Researcher: The target is a type III secretion system protein from Erwinia; the sequence may be just one domain of it. The binder is a nanobody, and numbering runs straight along each chain.
Target: MIRVDSQRAFLAAWLRGEACSWCDPVGHELRFYTQSGPTLQLLPAPFSSFRLREALMRRFLAPGRYEGCYLSATPEGAPLLMLQLTGSEVPQDAIGTLYSLADMA
Starting nanobody, our first baseline: QVQLQESGGGLVQAGGSLRLSCAASGNSSLLSYVGWYRQAPGKEREFVAAIGGGDITEYADSVKGRFTISRDNAKNTVYLQMNSLKPEDTAVYYCASRFGEYWGQGTQVTVSS

Folding the sequences together gives this model.
Amino acid sequence: MIRVDSQRAFLAAWLRGEACSWCDPVGHELRFYTQSGPTLQLLPAPFSSFRLREALMRRFLAPGRYEGCYLSATPEGAPLLMLQLTGSEVPQDAIGTLYSLADMA
Amino acid sequence: QVQLQESGGGLVQAGGSLRLSCAASGNSSLLSYVGWYRQAPGKEREFVAAIGGGDITEYADSVKGRFTISRDNAKNTVYLQMNSLKPEDTAVYYCASRFGEYWGQGTQVTVSS
């Protein structure tokens, strides 16, 4: 997985189908990979304002908006937000969906 | 079944043009993301161009300014317009959907000097 230093480079690698990661200026990490199906992943920054129960409620109250989204955790218990990609997404909108689910736009 | 079909390959003089087509049958959603790849004899397959949702595009540096990818949703077809062709563009060109899960059989492009 290559680490890139801009959102533009992240989107370019995504469109090339290359596994990649990018840390935004706040410290939130986006990852794209295809190994078990194309997936976008958001790892909120350490000590961020992320609230798991609120994210779960947002998903429950807007199931169409967050279709394909699910929450997971690292082995250390840090939250991971995941979106299963179909290929029809506008990449910036898919990123916005995960940020919205995490309330970090 | 799921099928991708490339067409439009052939023999062309350097500086010439070709338009490749990638058509899907059996599943219209296959063209939501389409990548074009190419493989020359004795070389690894390399990325050429892709079109994704919202018609967002990406090109390999070696083809920028010469190749244009586009989509016609009414015909369920993606096109790769190849201009200013060079002998190093000679390869079998493949279209792929879902980030490489579905591939066409390939179409030969040969550019003579």
Everything said here about structure or binding comes from a structure prediction model and its interface score, not from an assay. Should I expect G53P, in CDR2, to leave binding to the target intact, or change it?

Modeller: Change it, much for the worse, by the prediction. In the baseline, G53 sits loosely beside target residues G87, S88, E89, V90 and P91. With P53 the model can't place the binder with confidence, so there are no new contacts to read. Proline is bulkier and stiffer than glycine, which may not suit so close an approach. The baseline stays.

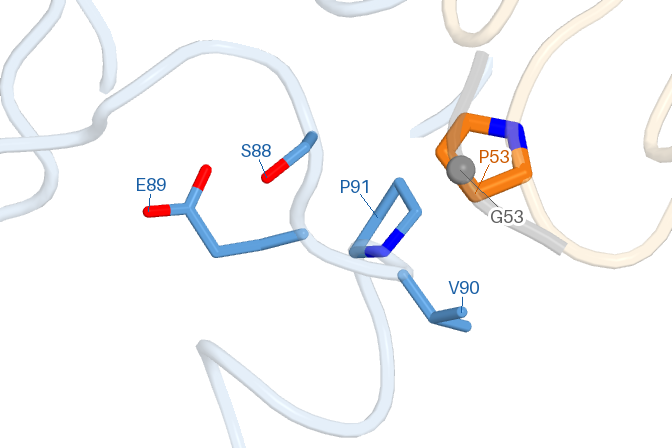
G53P in close-up, with the old side chain in gray, the new one in orange and target residues S88, E89, V90 and P91 in blue. The close-ups each come from a single predicted structure, whose polar contacts are dashed; only those that persist from model to model count as bonds in the text.

Researcher: From the same baseline, I'm planning to introduce F99N in CDR3. What happens to binding?

Modeller: Binding is predicted to decrease sharply. F99 packs against the target's W14, F32, T34 and P38, a largely greasy and aromatic patch. The model finds no dependable placement for the N99 mutant. Asparagine is smaller and polar, so it probably can't replace that hydrophobic contact. The baseline is unchanged.

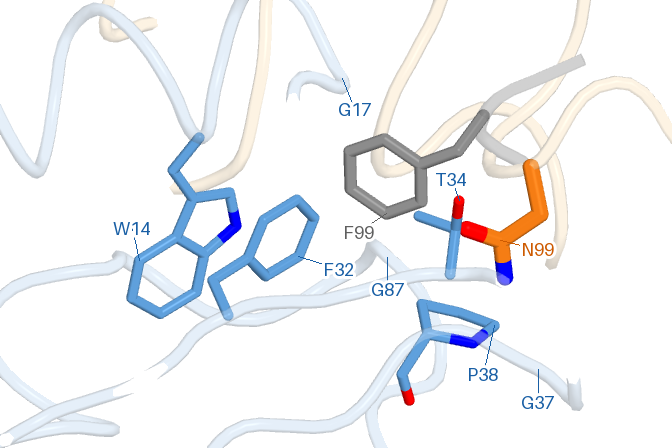
F99N laid onto the earlier design's pose, near target residues W14, F32, T34 and P38.

Researcher: Does E58S, in CDR2, confer improved recognition of the target?

Modeller: No, recognition is predicted to worsen by a wide margin. E58 forms a salt bridge with the target's R16 and also packs on A12 and L15. Serine has no charge to offer an arginine and is shorter, which likely explains why the predicted complex loses its definition. We keep E58.

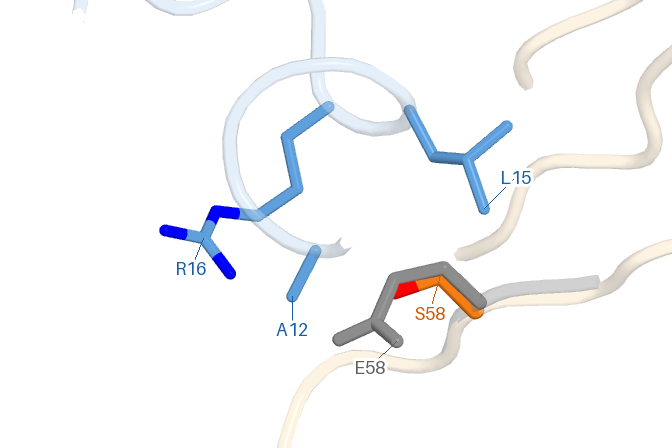
E58S in close-up, with target residues A12, L15 and R16.

Researcher: Back to position 53. After G53N, how well does this binder bind?

Modeller: Probably far less well than before, by the model's estimate. The glycine only skims the target's 87–91 stretch, and the N53 mutant has no trustworthy pose. Asparagine isn't stiff like proline, but it too adds a side chain where there was none, so crowding is a plausible shared cause. The baseline holds.

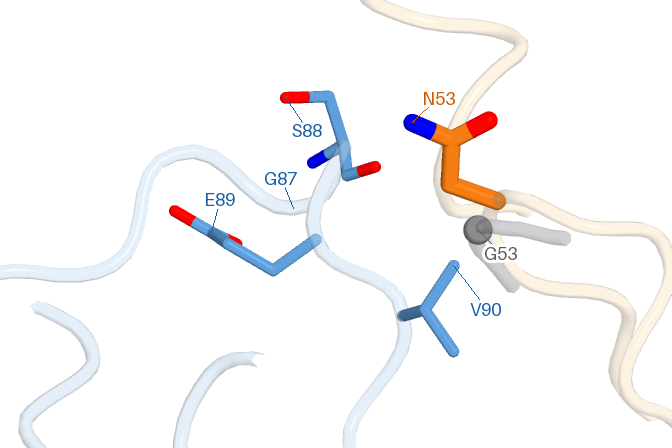
G53N laid onto the earlier design's pose, near target residues G87, S88, E89 and V90.

Researcher: Should I expect E58L to leave binding to the target intact, or change it?

Modeller: Change it, and heavily for the worse, in the prediction. Leucine could in principle still pack on the target's A12 and L15, but it can't form the salt bridge that E58 makes with R16. The interface is again left without a reliable model. Together with E58S, this suggests that the negative charge matters here, not just the bulk. E58 stays in the baseline.

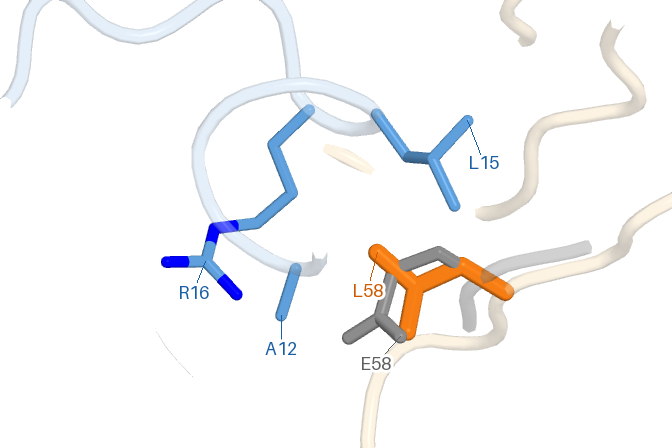
E58L in close-up, with target residues A12, L15 and R16.

Researcher: I'm planning to introduce S32Q/Y33N/F99V, two swaps in CDR1 and one in CDR3. What happens to binding?

Modeller: Binding is expected to decrease greatly. In the baseline, S32 packs on the target's S88. Y33 packs on L15 and G87, and its side chain hydrogen-bonds to the backbone of L15. F99 covers W14, F32, T34 and P38. None of the three new residues has a dependable predicted position. Losing both aromatic rings may well hurt, but the swaps came together, so the damage can't be assigned to any one of them. None is kept.

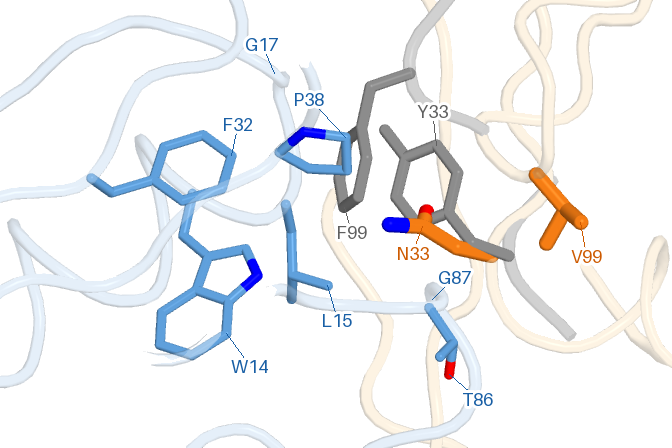
Y33N and F99V laid onto the earlier design's pose, near target residues W14, L15, F32, P38 and G87.

Researcher: Does G52R, in CDR2, confer improved recognition of the target?

Modeller: No, recognition is predicted to become much worse. G52 has only a glancing contact with the target's L15, and with R52 the model loses confidence in how the two proteins meet. Arginine is long and positively charged, a poor match for a tight spot beside a leucine. The baseline keeps G52.

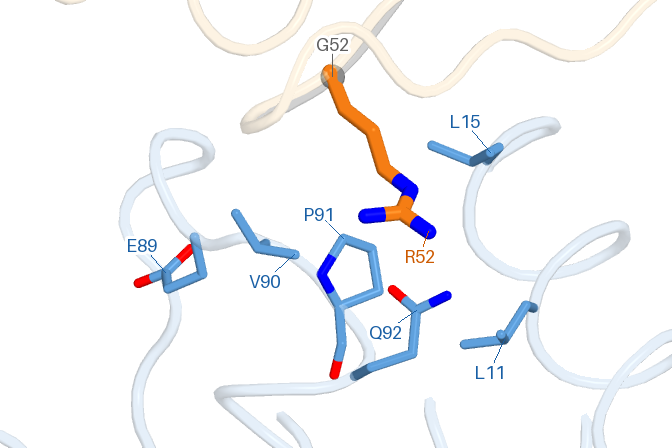
G52R laid onto the earlier design's pose, near target residues L11, L15, V90 and P91.

Researcher: What about a greasy side chain at 53? After G53M, how well does this binder bind?

Modeller: Probably much less well than before, as computed. Methionine is flexible and hydrophobic, unlike proline or asparagine, yet the outcome is the same: no well-defined interface. G53 lies lightly against the target's loop from G87 to P91, and the common thread among these mutants is added bulk. The baseline remains as it was.

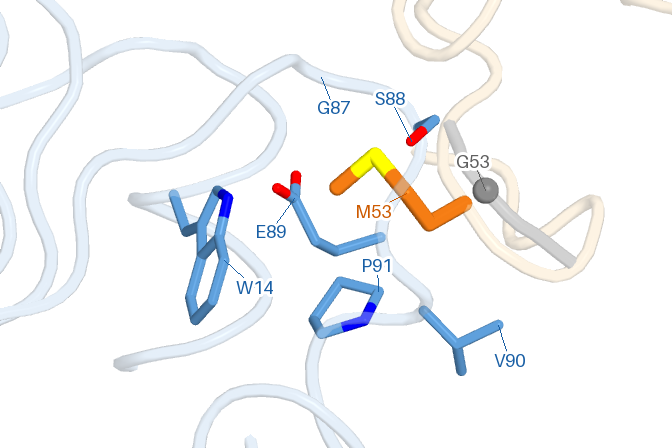
G53M laid onto the earlier design's pose, near target residues G87, S88, E89, V90 and P91.

Researcher: Should I expect G54D, the next position in CDR2, to leave binding to the target intact, or change it?

Modeller: Change it, strongly for the worse, according to the model. G54 makes only slight contact with the target's V90. The D54 mutant has no convincing placement. An acidic side chain gains little beside a valine, and that mismatch may contribute. G54 stays.

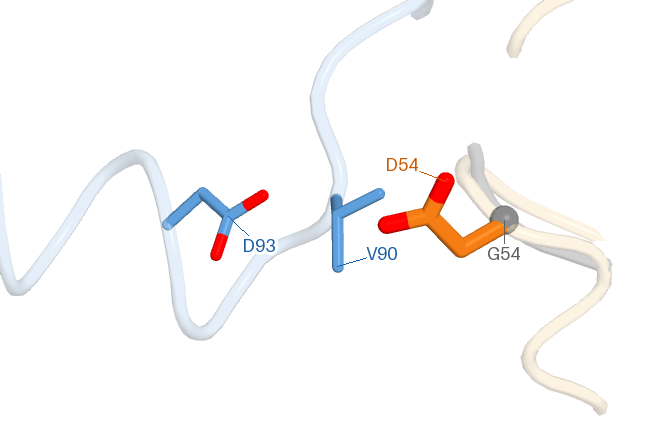
G54D laid onto the earlier design's pose, near target residues V90 and D93.

Researcher: I'm planning to introduce S32L in CDR1, on its own. What happens to binding?

Modeller: Binding is predicted to decrease by a large amount. S32 is a small polar residue resting on the target's S88, itself small and polar. Leucine is larger and greasy, so it likely suits that neighbor less well, and the model can't settle on an interface. We return to the baseline.

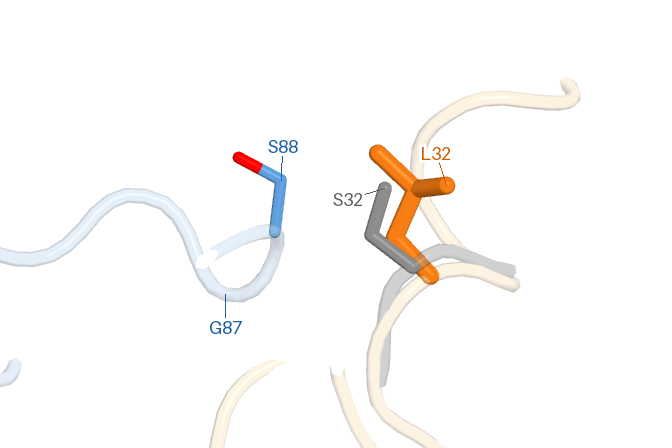
S32L in close-up, with target residues G87 and S88.

Researcher: Does G53T confer improved recognition of the target?

Modeller: No, recognition is again predicted to worsen greatly. Threonine is fairly small and polar, but even that leaves the model unsure of the pose. Proline, asparagine, methionine and threonine differ widely in chemistry, so the simplest inference is that there's little room for any side chain beside the target's 87–91 stretch. G53 is retained.

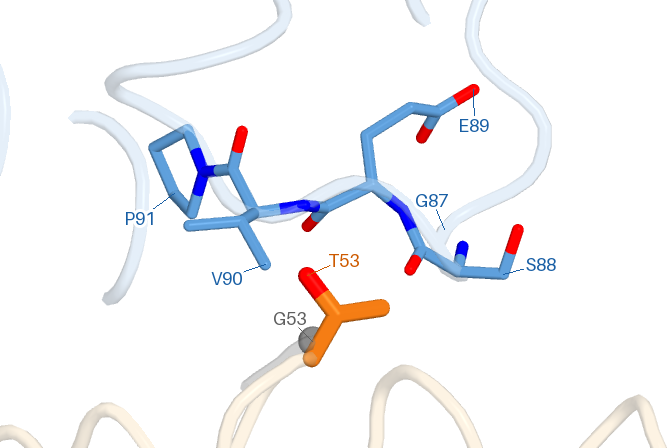
G53T laid onto the earlier design's pose, near target residues G87, S88, E89, V90 and P91.

Researcher: After F99T, how well does this binder bind?

Modeller: Probably far less well than before, the model suggests. F99 fills a patch made by the target's W14, F32, T34 and P38. Threonine is much smaller and has no aromatic ring, so it likely leaves most of that surface uncovered. The predicted interface is no longer well defined, as with F99N. The baseline still carries F99.

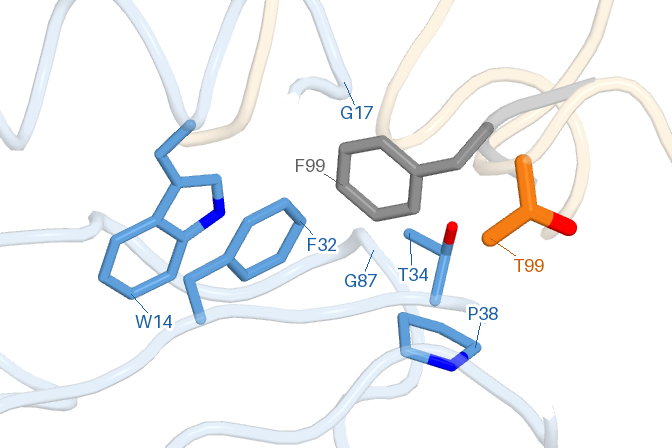
F99T laid onto the earlier design's pose, near target residues W14, F32, T34 and P38.

Researcher: Should I expect I56F, in CDR2, to leave binding to the target intact, or change it?

Modeller: Change it, markedly for the worse, in the prediction. I56 packs on the target's L15 and P91. Phenylalanine is hydrophobic too, so greasiness alone doesn't secure this position; its larger ring may simply not fit. There's no confident arrangement to show where it would go. I56 stays.

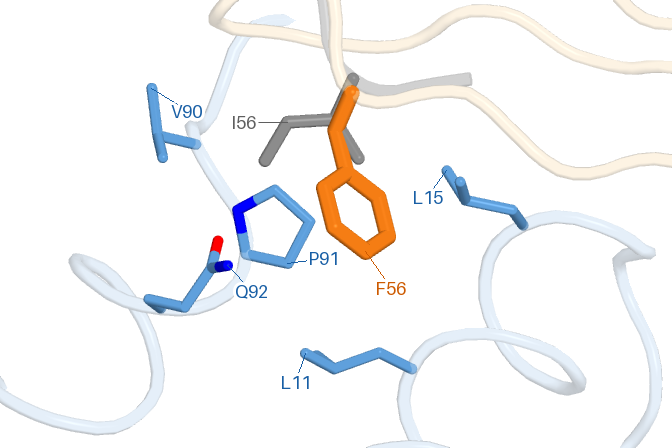
I56F in close-up, with target residues L11, L15, V90 and P91.

Researcher: I'm planning to introduce Y33L in CDR1. What happens to binding?

Modeller: Binding is predicted to increase. Y33 gives up its side-chain hydrogen bond to the backbone of the target's L15 and its packing on G87, while L33 still packs on L15. Elsewhere, the binder's Y59 gains a backbone hydrogen bond to R16, and F99 now also reaches L85 and G87. A smaller, purely hydrophobic residue may let the rest of the interface settle closer. L33 joins the baseline.

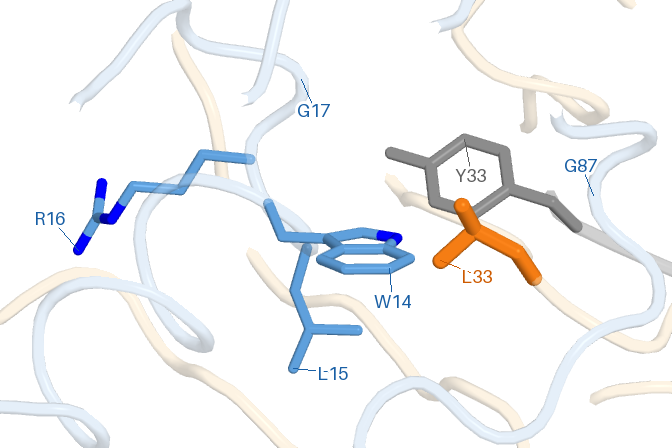
Y33L in close-up, with target residues W14, L15, R16 and G87.

Researcher: So the baseline now has L33. Does S32N, right beside it, confer improved recognition of the target?

Modeller: No, recognition is predicted to worsen, though this time the model still gives a readable interface. N32 packs on the target's S88 just as S32 does, so the contacts don't explain the drop. Asparagine's extra size is a possible factor, no more than that. S32 is kept, along with L33.

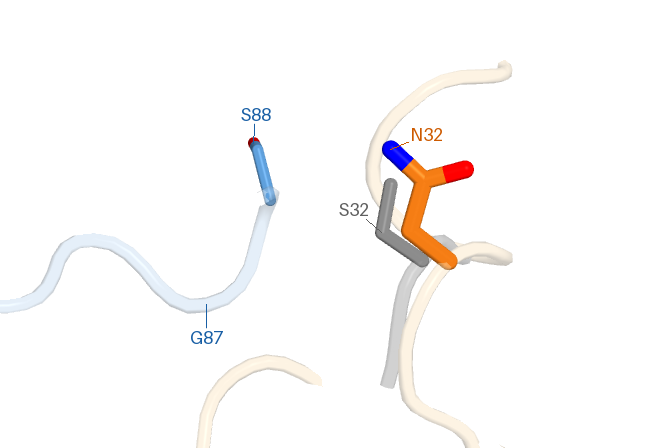
S32N in close-up, with target residues G87 and S88.

Researcher: After F99W in CDR3, how well does this binder bind?

Modeller: Probably much better than before, by the prediction. W99 keeps all of F99's packing, on the target's W14, F32, T34, P38, L85 and G87, and adds G17. Its side chain also hydrogen-bonds to the backbone of W14. L33 loses its packing on L15, but that doesn't outweigh the gain. Tryptophan offers a larger aromatic surface plus a polar group, which plausibly suits this patch. The baseline now carries L33 and W99.

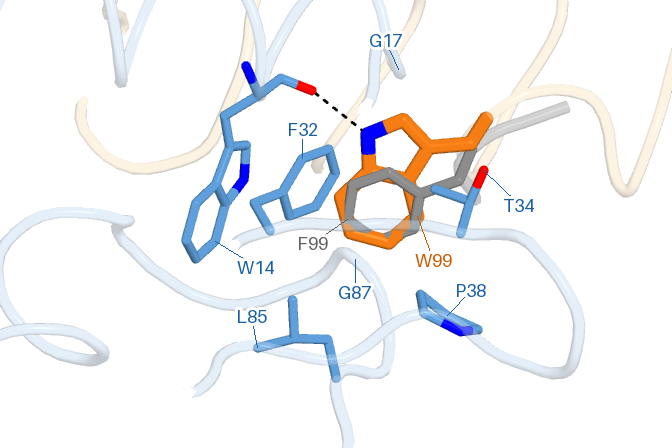
F99W in close-up, with target residues W14, G17, F32, T34, P38, L85 and G87.

Researcher: Should I expect T57V, in CDR2, to leave binding to the target intact, or change it?

Modeller: Leave it about intact, as far as the model can tell. That's surprising from the contacts: the backbone hydrogen bond from position 57 to the target's R8 disappears, as does the salt bridge between the binder's E58 and R8. V57 only grazes L15. Nothing in the contacts shows what makes up for those losses. With no predicted gain, the baseline keeps T57.

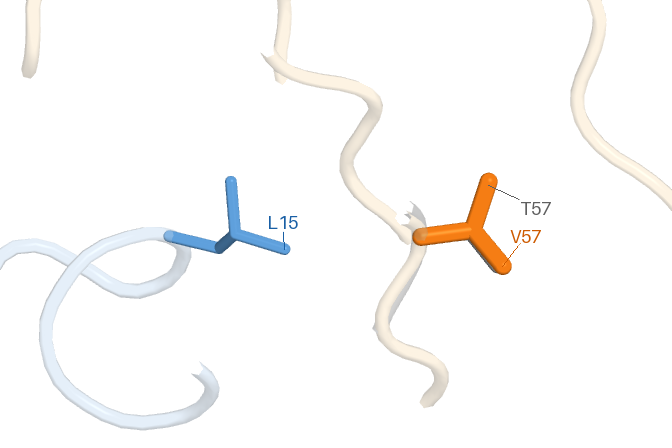
T57V in close-up, with target residue L15.

Researcher: I'm planning to introduce L31I/G52A/I56L, one swap in CDR1 and two in CDR2. What happens to binding?

Modeller: Binding is predicted to increase. Position 31 has no steady contact with the target before or after. G52 merely brushes L15, whereas A52 packs on L15 and P91. I56 already packs on those two, and L56 adds L11. More hydrophobic contact along this patch is a reasonable explanation, but the three swaps weren't separated, so none can claim the gain. All three enter the baseline.

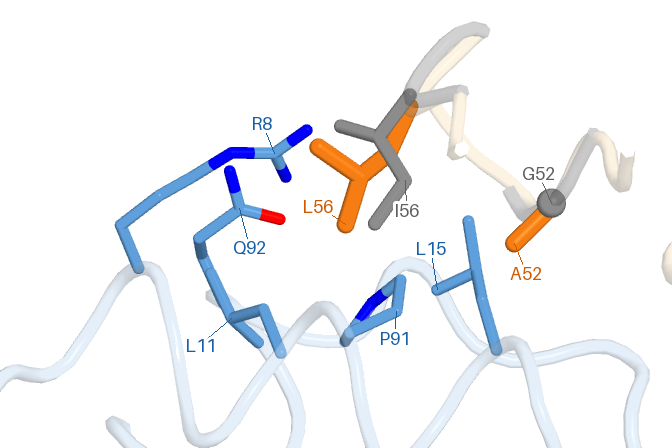
G52A and I56L in close-up, with target residues L11, L15 and P91.

Researcher: Does W99Y, made on that updated baseline, confer improved recognition of the target?

Modeller: No, recognition is predicted to worsen. Y99 still packs on the target's W14, F32, T34, P38, L85 and G87, but loses G17. It hydrogen-bonds to W14, though no longer to that residue's backbone, and the binder's R98 gains a hydrogen bond to the backbone of T86. Tyrosine's smaller aromatic surface may account for the drop. W99 stays.

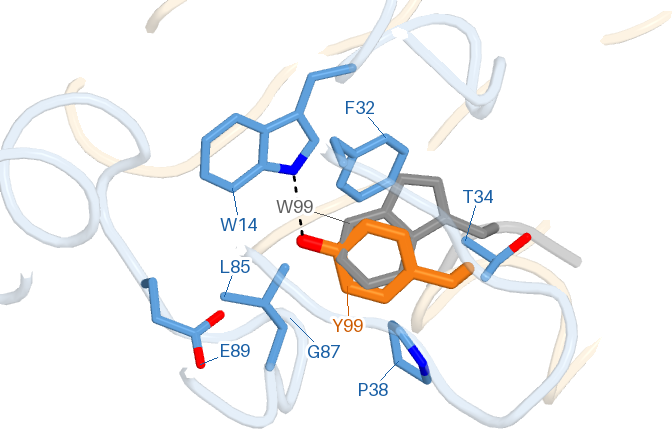
W99Y in close-up, with target residues W14, F32, T34, P38, L85 and G87.

Researcher: Which design does that leave as the overall best?

Modeller: The one carrying L31I, Y33L, G52A, I56L and F99W. It's predicted to bind far better than the starting nanobody, with a confident modelled interface.
Final design: QVQLQESGGGLVQAGGSLRLSCAASGNSSLISLVGWYRQAPGKEREFVAAIAGGDLTEYADSVKGRFTISRDNAKNTVYLQMNSLKPEDTAVYYCASRWGEYWGQGTQVTVSS

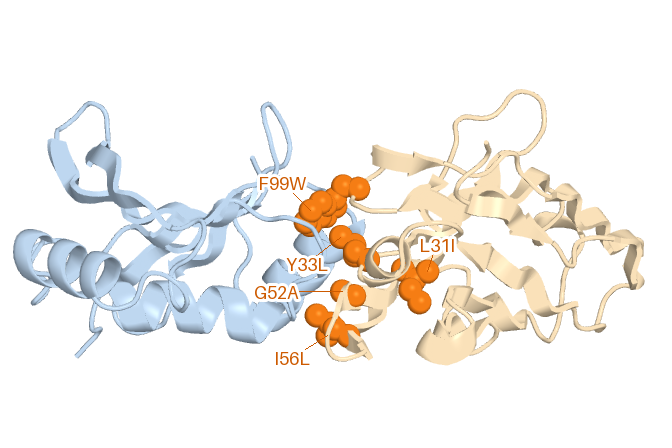
The whole final complex, with the target in pale blue, the binder in pale orange and the side chains that differ from the start as orange spheres.

Researcher: What does this target want from a binder, then?

Modeller: The predictions favor a large aromatic residue at 99, set into the patch formed by the target's W14, F32, T34, P38, L85 and G87. Tryptophan does better there than phenylalanine or tyrosine. Asparagine and threonine fare badly, and so does valine, though it was tried only alongside two other swaps.

At 58, keep the glutamate. In the final model it forms salt bridges with the target's R8 and R16, and neither serine nor leucine is a substitute. At 56, use a mid-sized aliphatic residue against L11, L15 and P91: isoleucine and leucine are both tolerated, while phenylalanine is not. Leucine's own advantage is unproven, because it came with two other swaps.

At 33, leucine is favored over tyrosine, so a lost hydrogen bond can be affordable. At 32, stay with serine beside S88, since leucine is much worse and asparagine somewhat worse.

Leave 53 as glycine; all four replacements fail in the predictions. Position 54 also looks best left alone, though only aspartate was tested. At 52, avoid arginine; alanine is acceptable, at least in the combination tried. Position 57 seems tolerant of valine. Overall, the predictions favor filling the greasy patches, keeping the negative charge facing the arginines, and adding no bulk where CDR2 skims the target's 87–91 stretch.